Fitting a helical minibinder to the strands and loops of ApaG

A helix that binds across β-strands faces a chemical mismatch. Most of its backbone hydrogen bonds are used internally, so its side chains must both cover greasy patches and satisfy any polar groups they shield from water. That is the problem at this site on ApaG, a Co2+/Mg2+ efflux protein from Cytophagales.

The target sequence: MVSKVTDGVKVTVLTEFQPDYSNPGQDHYVFTYKILIENHSEYTVKLLRRHWHIYDANGTVREVEGAGIVGLQPILEPGDVHDYVSGCNLRTDLGKMAGTYLMERVLDGRQFRVIIPAFSLVAPYRLN

The starting minibinder, 89 residues long: NENETNTLKIAYIPFAKSLREYLKFVKRTGTASEREVRELEEEVEALAEIAAAARKLPNPEFLVALERIAGEHPEAMERILARVFHAMA

The predicted pose of the binder on its target:
Amino acid sequence: MVSKVTDGVKVTVLTEFQPDYSNPGQDHYVFTYKILIENHSEYTVKLLRRHWHIYDANGTVREVEGAGIVGLQPILEPGDVHDYVSGCNLRTDLGKMAGTYLMERVLDGRQFRVIIPAFSLVAPYRLN
Amino acid sequence: NENETNTLKIAYIPFAKSLREYLKFVKRTGTASEREVRELEEEVEALAEIAAAARKLPNPEFLVALERIAGEHPEAMERILARVFHAMA
Repeated sequence: MVSKVTDGVKVTVLTEFQPDYSNPGQDHYVFTYKILIENHSEYTVKLLRRHWHIYDANGTVREVEGAGIVGLQPILEPGDVHDYVSGCNLRTDLGKMAGTYLMERVLDGRQFRVIIPAFSLVAPYRLN
Repeated sequence: NENETNTLKIAYIPFAKSLREYLKFVKRTGTASEREVRELEEEVEALAEIAAAARKLPNPEFLVALERIAGEHPEAMERILARVFHAMA
């Protein structure tokens, strides 16, 4: 579990390896992550876009940039909390994700980036 | 194949919760038209059935259930499919 606050917006990440949906014999490792977004600022903010870097221990890096999260663009009033779960697959049993959300203040349209703290993706296999 | 089906299950299960929370949000804030709210309600209903099937059924039976649910909610399913392809990462 990792957390970071950017401009009054707190992002917390919890990860879980999904052995039932993974197939190590075919280099397919599935993880889920739960993200908690807490608006501790004085502003109503809209989550516009997400931007991820996904690092696999085989040296590959994937970049995902797109509108919203899980197909949605939540608007958080001061004090609101929004959580969601999404997934990521790796070719290996080890990796990392890091990224940002692009937020917009609803009142004046000012945009700012919220940091998603980097977190590890680890499958607890006996792999050696 | 099995890896694709597993990936699809992992897209649908959390998406069902997220869409339900989004429906509550748009109702509270009045940011969606009456038509959009009705469309979301049908999507949430269909997606709840899909997510339940994804949790309970082996992959072959899940795919059969998905086809049945799509037939029962054809317009909602088109909108669900458009959203679910953007749901990973």

The binder meets the target with its first helix, the end of its fourth helix and a short tail. Each step in this ranked series of variants is compared with the baseline, the best design so far. All structures and changes in binding are computed, not measured. Residues belong to the binder unless marked as the target's.

The first step pairs Phe25Asn in the first helix with Arg83Lys in the fourth. Phe25 rests on target Ile75, while Arg83 grazes target Gly71 and Leu72. The prediction: a better binder, and the new baseline. Asn25 meets target Pro74 and hydrogen-bonds to the backbone of target Ile75, and Lys83 settles against target Leu72. A closer fit along this loop may explain the gain, though neither edit can claim it alone.

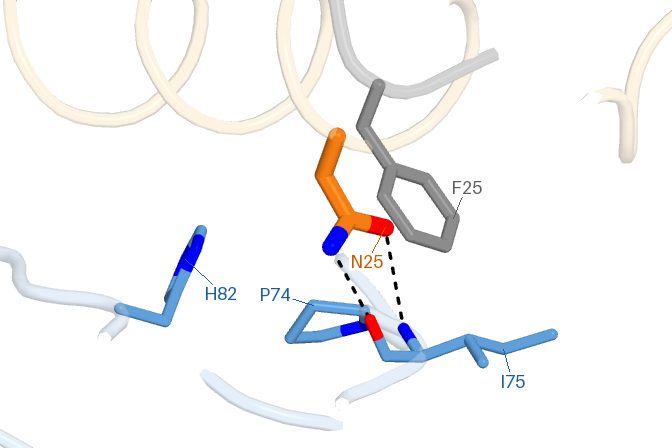
Phe25Asn beside target Pro74, Ile75 and His82, with the old side chain gray, the new one orange and target residues blue. Each close-up shows one of several predicted models, with close polar atoms joined by dashes; some don't hold up in repeat predictions, and the text doesn't count them.

Next come Arg28Tyr and His86Ile. Arg28 forms salt bridges with target Glu77 and Asp80, while His86 touches target Val70 and hydrogen-bonds through its backbone to target Arg50. Once both edits are in, predicted affinity is far lower. No reliable bound structure emerges, so lost charge pairing is only a possible cause.

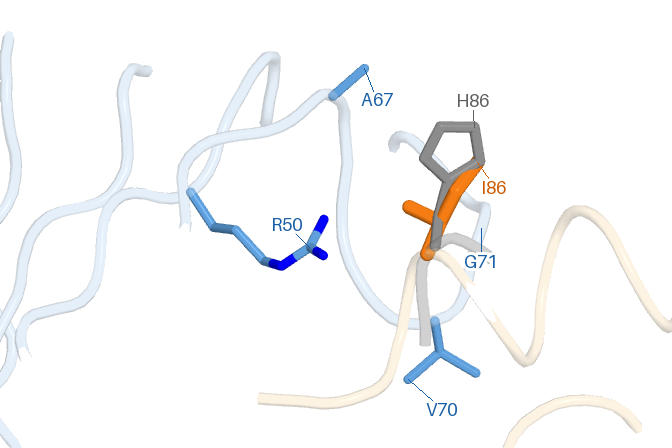
His86Ile beside target Arg50, Val70 and Gly71.

Arg55Tyr changes a second-helix residue with no lasting target contact. Against the baseline, modelled binding is about equivalent, and the edit is left out. The tyrosine only brushes target Tyr21, probably too lightly to matter.

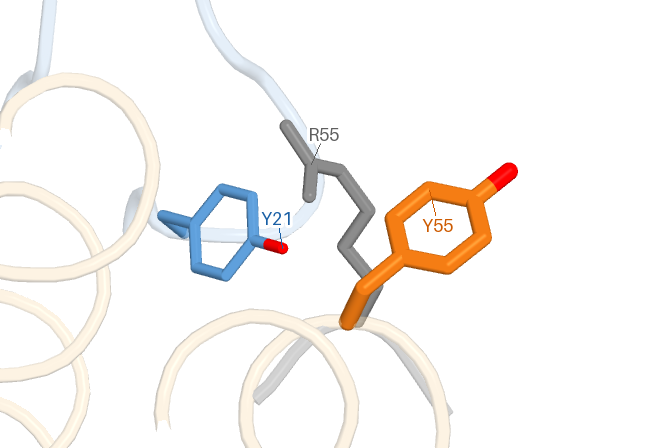
Arg55Tyr beside target Tyr21.

Asn6Leu and Asn25Gln replace asparagines that hydrogen-bond to the target's backbone at Tyr21 and Ile75, respectively. This variant is expected to bind far less avidly than the baseline. It has no dependable placement on the target, so contacts cannot show which edit is responsible.

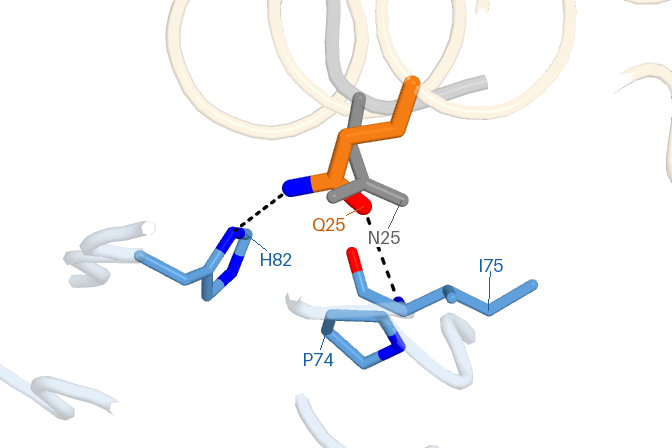
Asn25Gln beside target Pro74, Ile75 and His82.

Ile10Leu alters a first-helix residue nestled among target Tyr21, Val30 and Thr32. The prediction: a worse binder. Of those partners, leucine keeps only Val30. The side chains are equal in size and similarly greasy, so shape is the likely reason: isoleucine branches closer to the backbone and seems to fit this patch better.

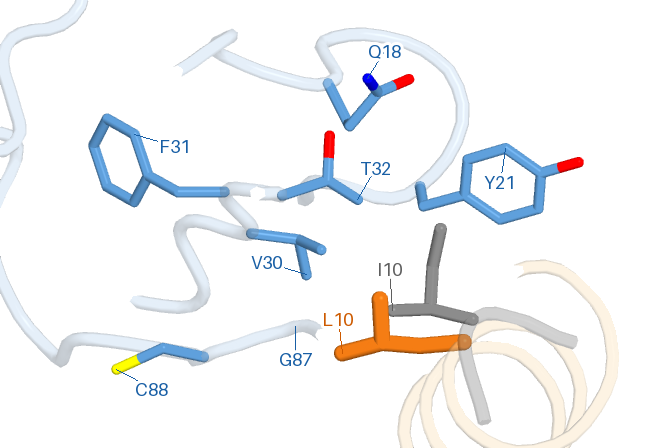
Ile10Leu beside target Tyr21, Val30 and Thr32.

Ile10Val revisits that patch, together with Arg28Gln at the salt bridges and Thr29Asn at a contact with target Ile75. With these in the sequence, computed affinity is much lower. Val10 misses target Thr32, Gln28 finds no stable partner, and Asn29 only skims target Ile75 and Glu77. Losses at both ends of the helix plausibly add up.

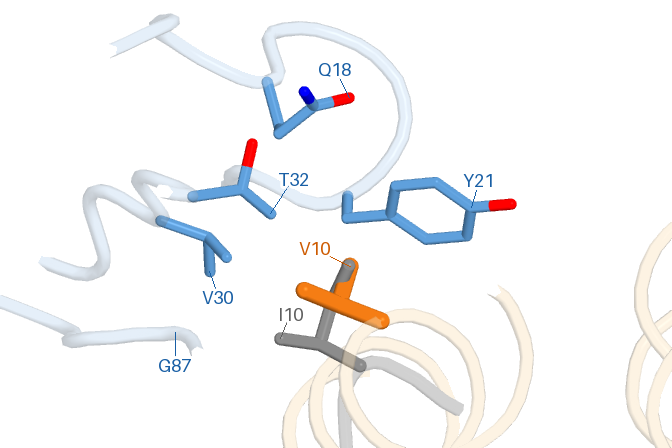
Ile10Val beside target Tyr21, Val30 and Thr32.

Thr7Tyr, Lys9Phe and Arg28Val arrive together. Thr7 grazes target His28, Lys9 leans on target Tyr21, and Arg28 pairs with the target's acids. Relative to the baseline, predicted binding is far weaker. The complex is too uncertain to interpret, and either the added bulk or the lost charges could contribute.

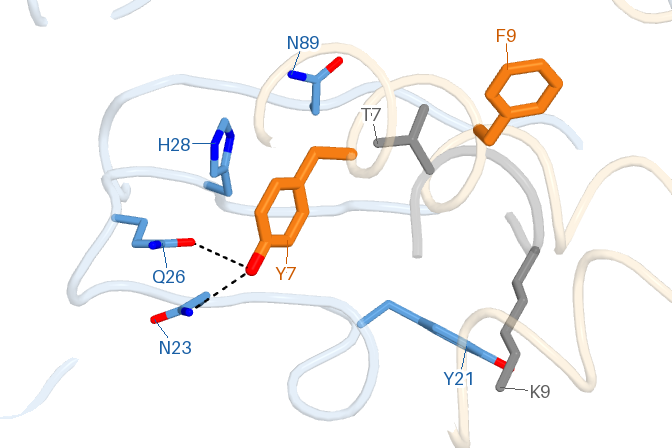
Thr7Tyr and Lys9Phe beside target Tyr21, His28 and Asn89.

The next edits are Ile13Leu and Tyr22Val. Ile13 just reaches target Tyr21, whereas Tyr22 lies across target Leu72, Gln73 and Pro74. This binder is expected to hold the target much less avidly, and no convincing complex forms. Valine is probably too short to replace the ring along that loop, although its effect is not isolated.

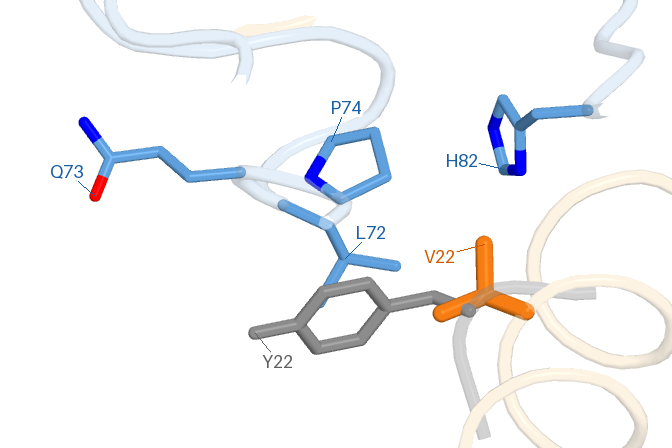
Tyr22Val beside target Leu72, Gln73 and Pro74.

Pro14Leu changes a proline within the first helix that touches target Val85. The prediction: a far better binder, which becomes the baseline. Leu14 spans target Thr32, Val85 and Ser86, and Thr7 gains a hydrogen bond to target Asn89, though some contacts with target Leu72 and Arg50 lapse. Leucine likely covers the strands more fully while supplying the helical backbone hydrogen bond that proline cannot donate.

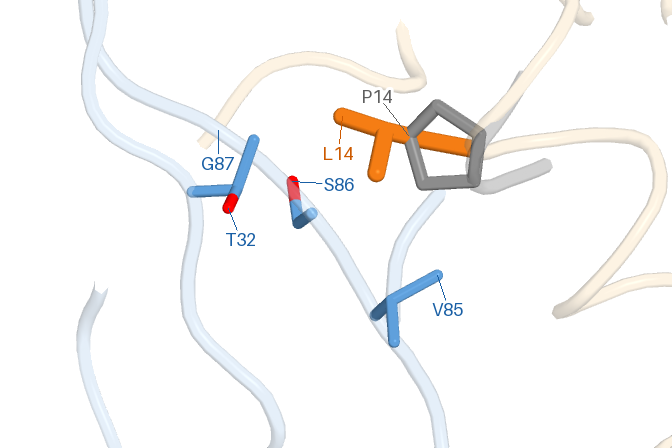
Pro14Leu beside target Thr32, Val85 and Ser86.

Tyr22Trp enlarges the ring lying along the target loop, and Arg28Lys swaps the positive group facing target Glu77 and Asp80. Once they are in, predicted affinity drops steeply. Trp22 retains only target Leu72, and Lys28 makes no lasting contact. Staying aromatic and positive is apparently not enough when the geometry changes.

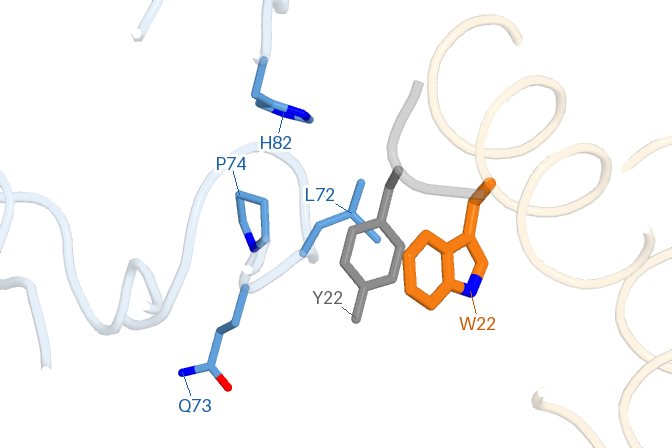
Tyr22Trp beside target Leu72, Gln73 and Pro74.

Asn25His replaces the residue that touches target Pro74 and bonds to the backbone of target Ile75. Compared with the baseline, modelled binding is roughly equivalent, so Asn25 stays. Histidine preserves the hydrogen bond and reaches target His82, but Arg28 loses its bridge to target Glu77. Gains and losses may cancel.

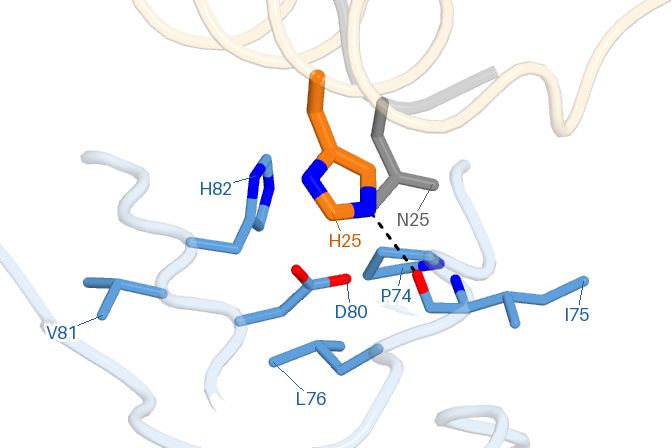
Asn25His beside target Pro74, Ile75 and His82.

Ile10Thr, Ser18Ile and Asn25Ile follow. Ile10 sits in the patch around target Val30, while Ser18 and Asn25 hydrogen-bond to the target's backbone at Val85 and Ile75. The variant is predicted to bind far less avidly. The binder shifts, with Thr10 hardly reaching target Tyr21, Ile18 against target Val85 and Ser86, and Ile25 against target Asp83. The new packing probably cannot repay the lost hydrogen bonds and the loss of Ile10.

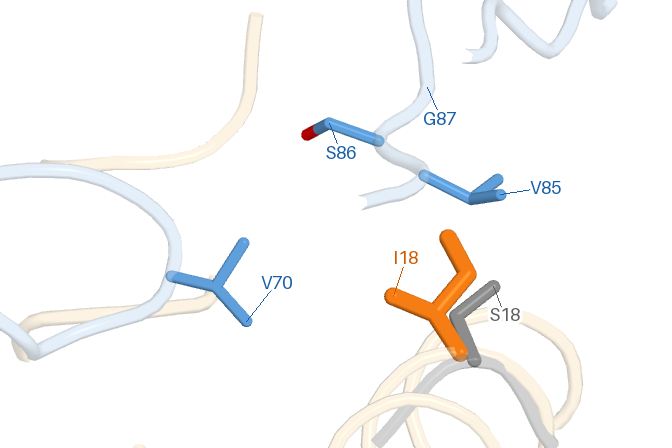
Ser18Ile beside target Val70, Val85 and Ser86, with the old binder laid onto the new pose.

Ile13Phe and Met88Leu change a light contact with target Tyr21 and a tail residue lying on target Gly87 and Cys88. The prediction: a much worse binder. Phe13 engages target Gln18, Tyr21 and Thr32, but Leu88 makes only glancing contacts, and the binder moves, losing hydrogen bonds to target Gln26 and Asn89. The ring may displace the helix, the tail may loosen, or both.

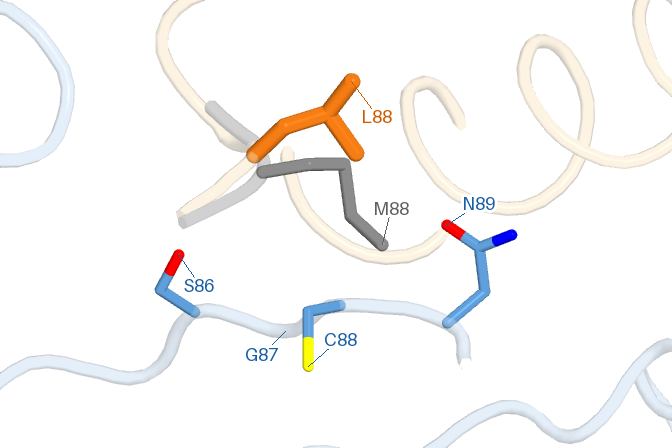
Met88Leu beside target Ser86, Gly87 and Cys88.

Phe15Leu, Glu21Thr and Asn25Phe all fall in the first helix. Phe15 touches target Val70, Glu21 sits near the like-charged target Asp83, and Asn25 holds its backbone hydrogen bond. With these edits in, computed affinity is higher, and all are carried forward. Leu15 keeps target Val70, Thr21 rests against target Asp83, and the restored Phe25 spreads over target Ile75, Leu76, Asp80, Val81 and His82. Relieved repulsion and broader packing are both plausible contributors. Notably, the gain comes even though Arg28 loses its salt bridges.

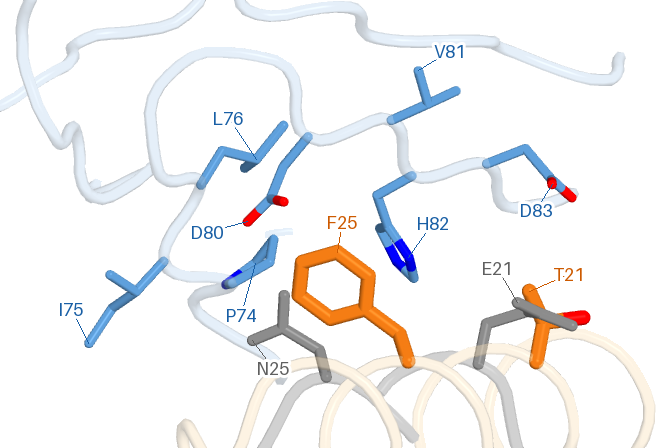
Asn25Phe and Glu21Thr beside target Ile75, His82 and Asp83.

Leu15Ala and Phe25Leu shrink the side chains on target Val70 and around target His82. Against the new baseline, predicted binding is about equivalent, and neither edit is kept. Ala15 nearly lets go of target Val70, while Leu25 meets target Pro74, Leu76 and His82. A new hydrogen bond from Thr21 to the backbone of target Asp83 may help compensate.

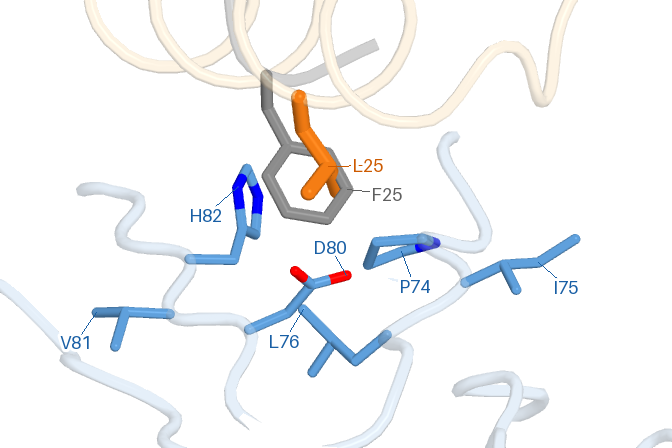
Phe25Leu beside target Pro74, Leu76 and His82.

Asn3Ser and Asn6Leu sit near the start of the first helix, where Asn3 hydrogen-bonds to target Asn23 and Gln26 and Asn6 touches target Tyr21. This variant is expected to bind about as avidly as the baseline, which stands. Ser3 bonds to target Gln26 and, through its backbone, target His28, while Leu6 stays on target Tyr21, so the replacements seem to do similar jobs. This hints that Asn25Gln was the problem when paired with Asn6Leu earlier, though the surrounding sequence differs.

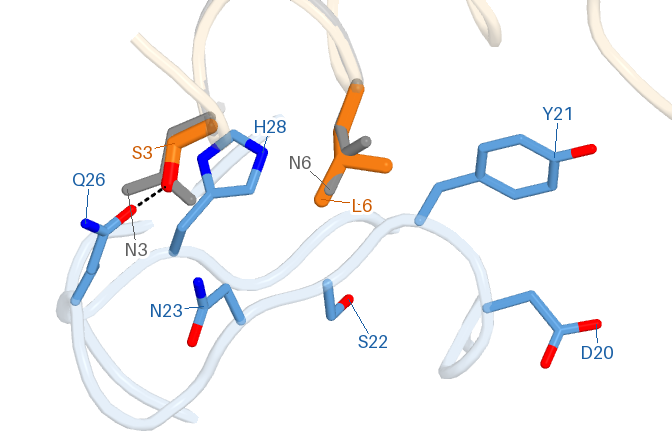
Asn3Ser and Asn6Leu beside target Tyr21, Gln26 and His28.

Lys17Thr, Lys83Arg and His86Glu change residues that respectively touch target Val85, touch target Leu72 and hydrogen-bond to target Arg50. The prediction: essentially no change in binding, so the baseline remains. Thr17 keeps target Val85, Arg83 bonds to the backbone of target Gly71, and Glu86 forms a salt bridge with target Arg50. These polar contacts may only repay the cost of shedding water.

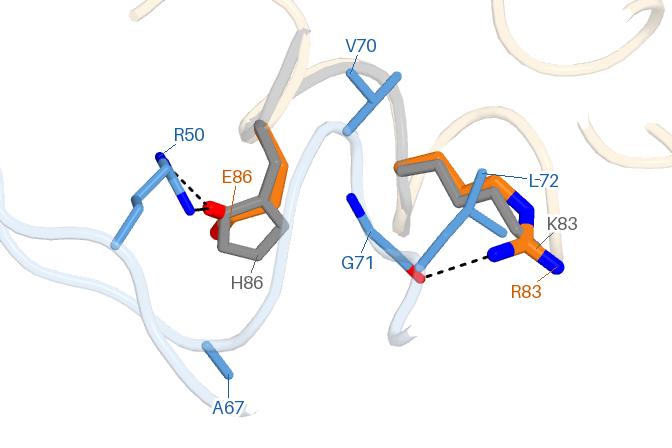
His86Glu and Lys83Arg beside target Arg50, Gly71 and Leu72.

The best design overall carries Pro14Leu, Phe15Leu, Glu21Thr and Arg83Lys, with position 25 back at phenylalanine. It is predicted to bind far better than the start, with a confidently modelled interface.

Its sequence: NENETNTLKIAYILLAKSLRTYLKFVKRTGTASEREVRELEEEVEALAEIAAAARKLPNPEFLVALERIAGEHPEAMERILAKVFHAMA

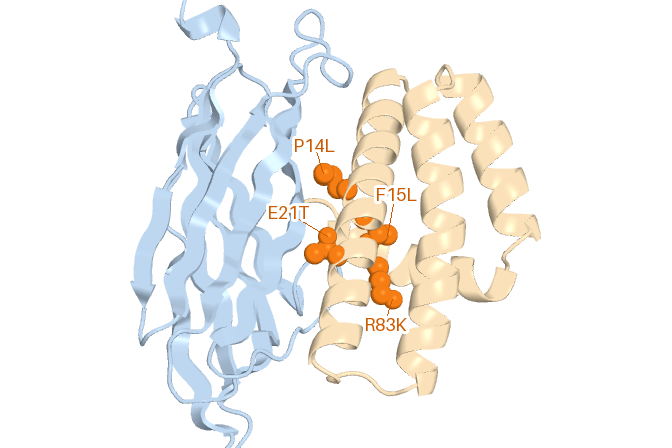
The final complex, with the target pale blue, the binder pale orange and side chains that differ from the start as orange spheres.

The predictions favor a first helix with well-fitted aliphatic side chains over the target's strands. The clearest evidence, from single edits, is for isoleucine at 10 and leucine at 14. Combined edits suggest keeping serine at 18 for the backbone of target Val85, a neutral residue at 21 beside target Asp83, tyrosine at 22 along the loop, and methionine at 88, in a tail whose backbone hydrogen-bonds to the target. Position 25 is more flexible, accepting phenylalanine, leucine, asparagine or histidine in suitable company, and positions 3, 6, 15, 17, 83 and 86 also allow some variation.

The predictions disfavor proline at 14 and reshaping Ile10, and, less certainly, new aromatic bulk at 7, 9 or 13. Replacing Arg28 calls for caution: every variant without it is predicted to bind far worse, yet it is never changed alone, and the best design does without its salt bridges.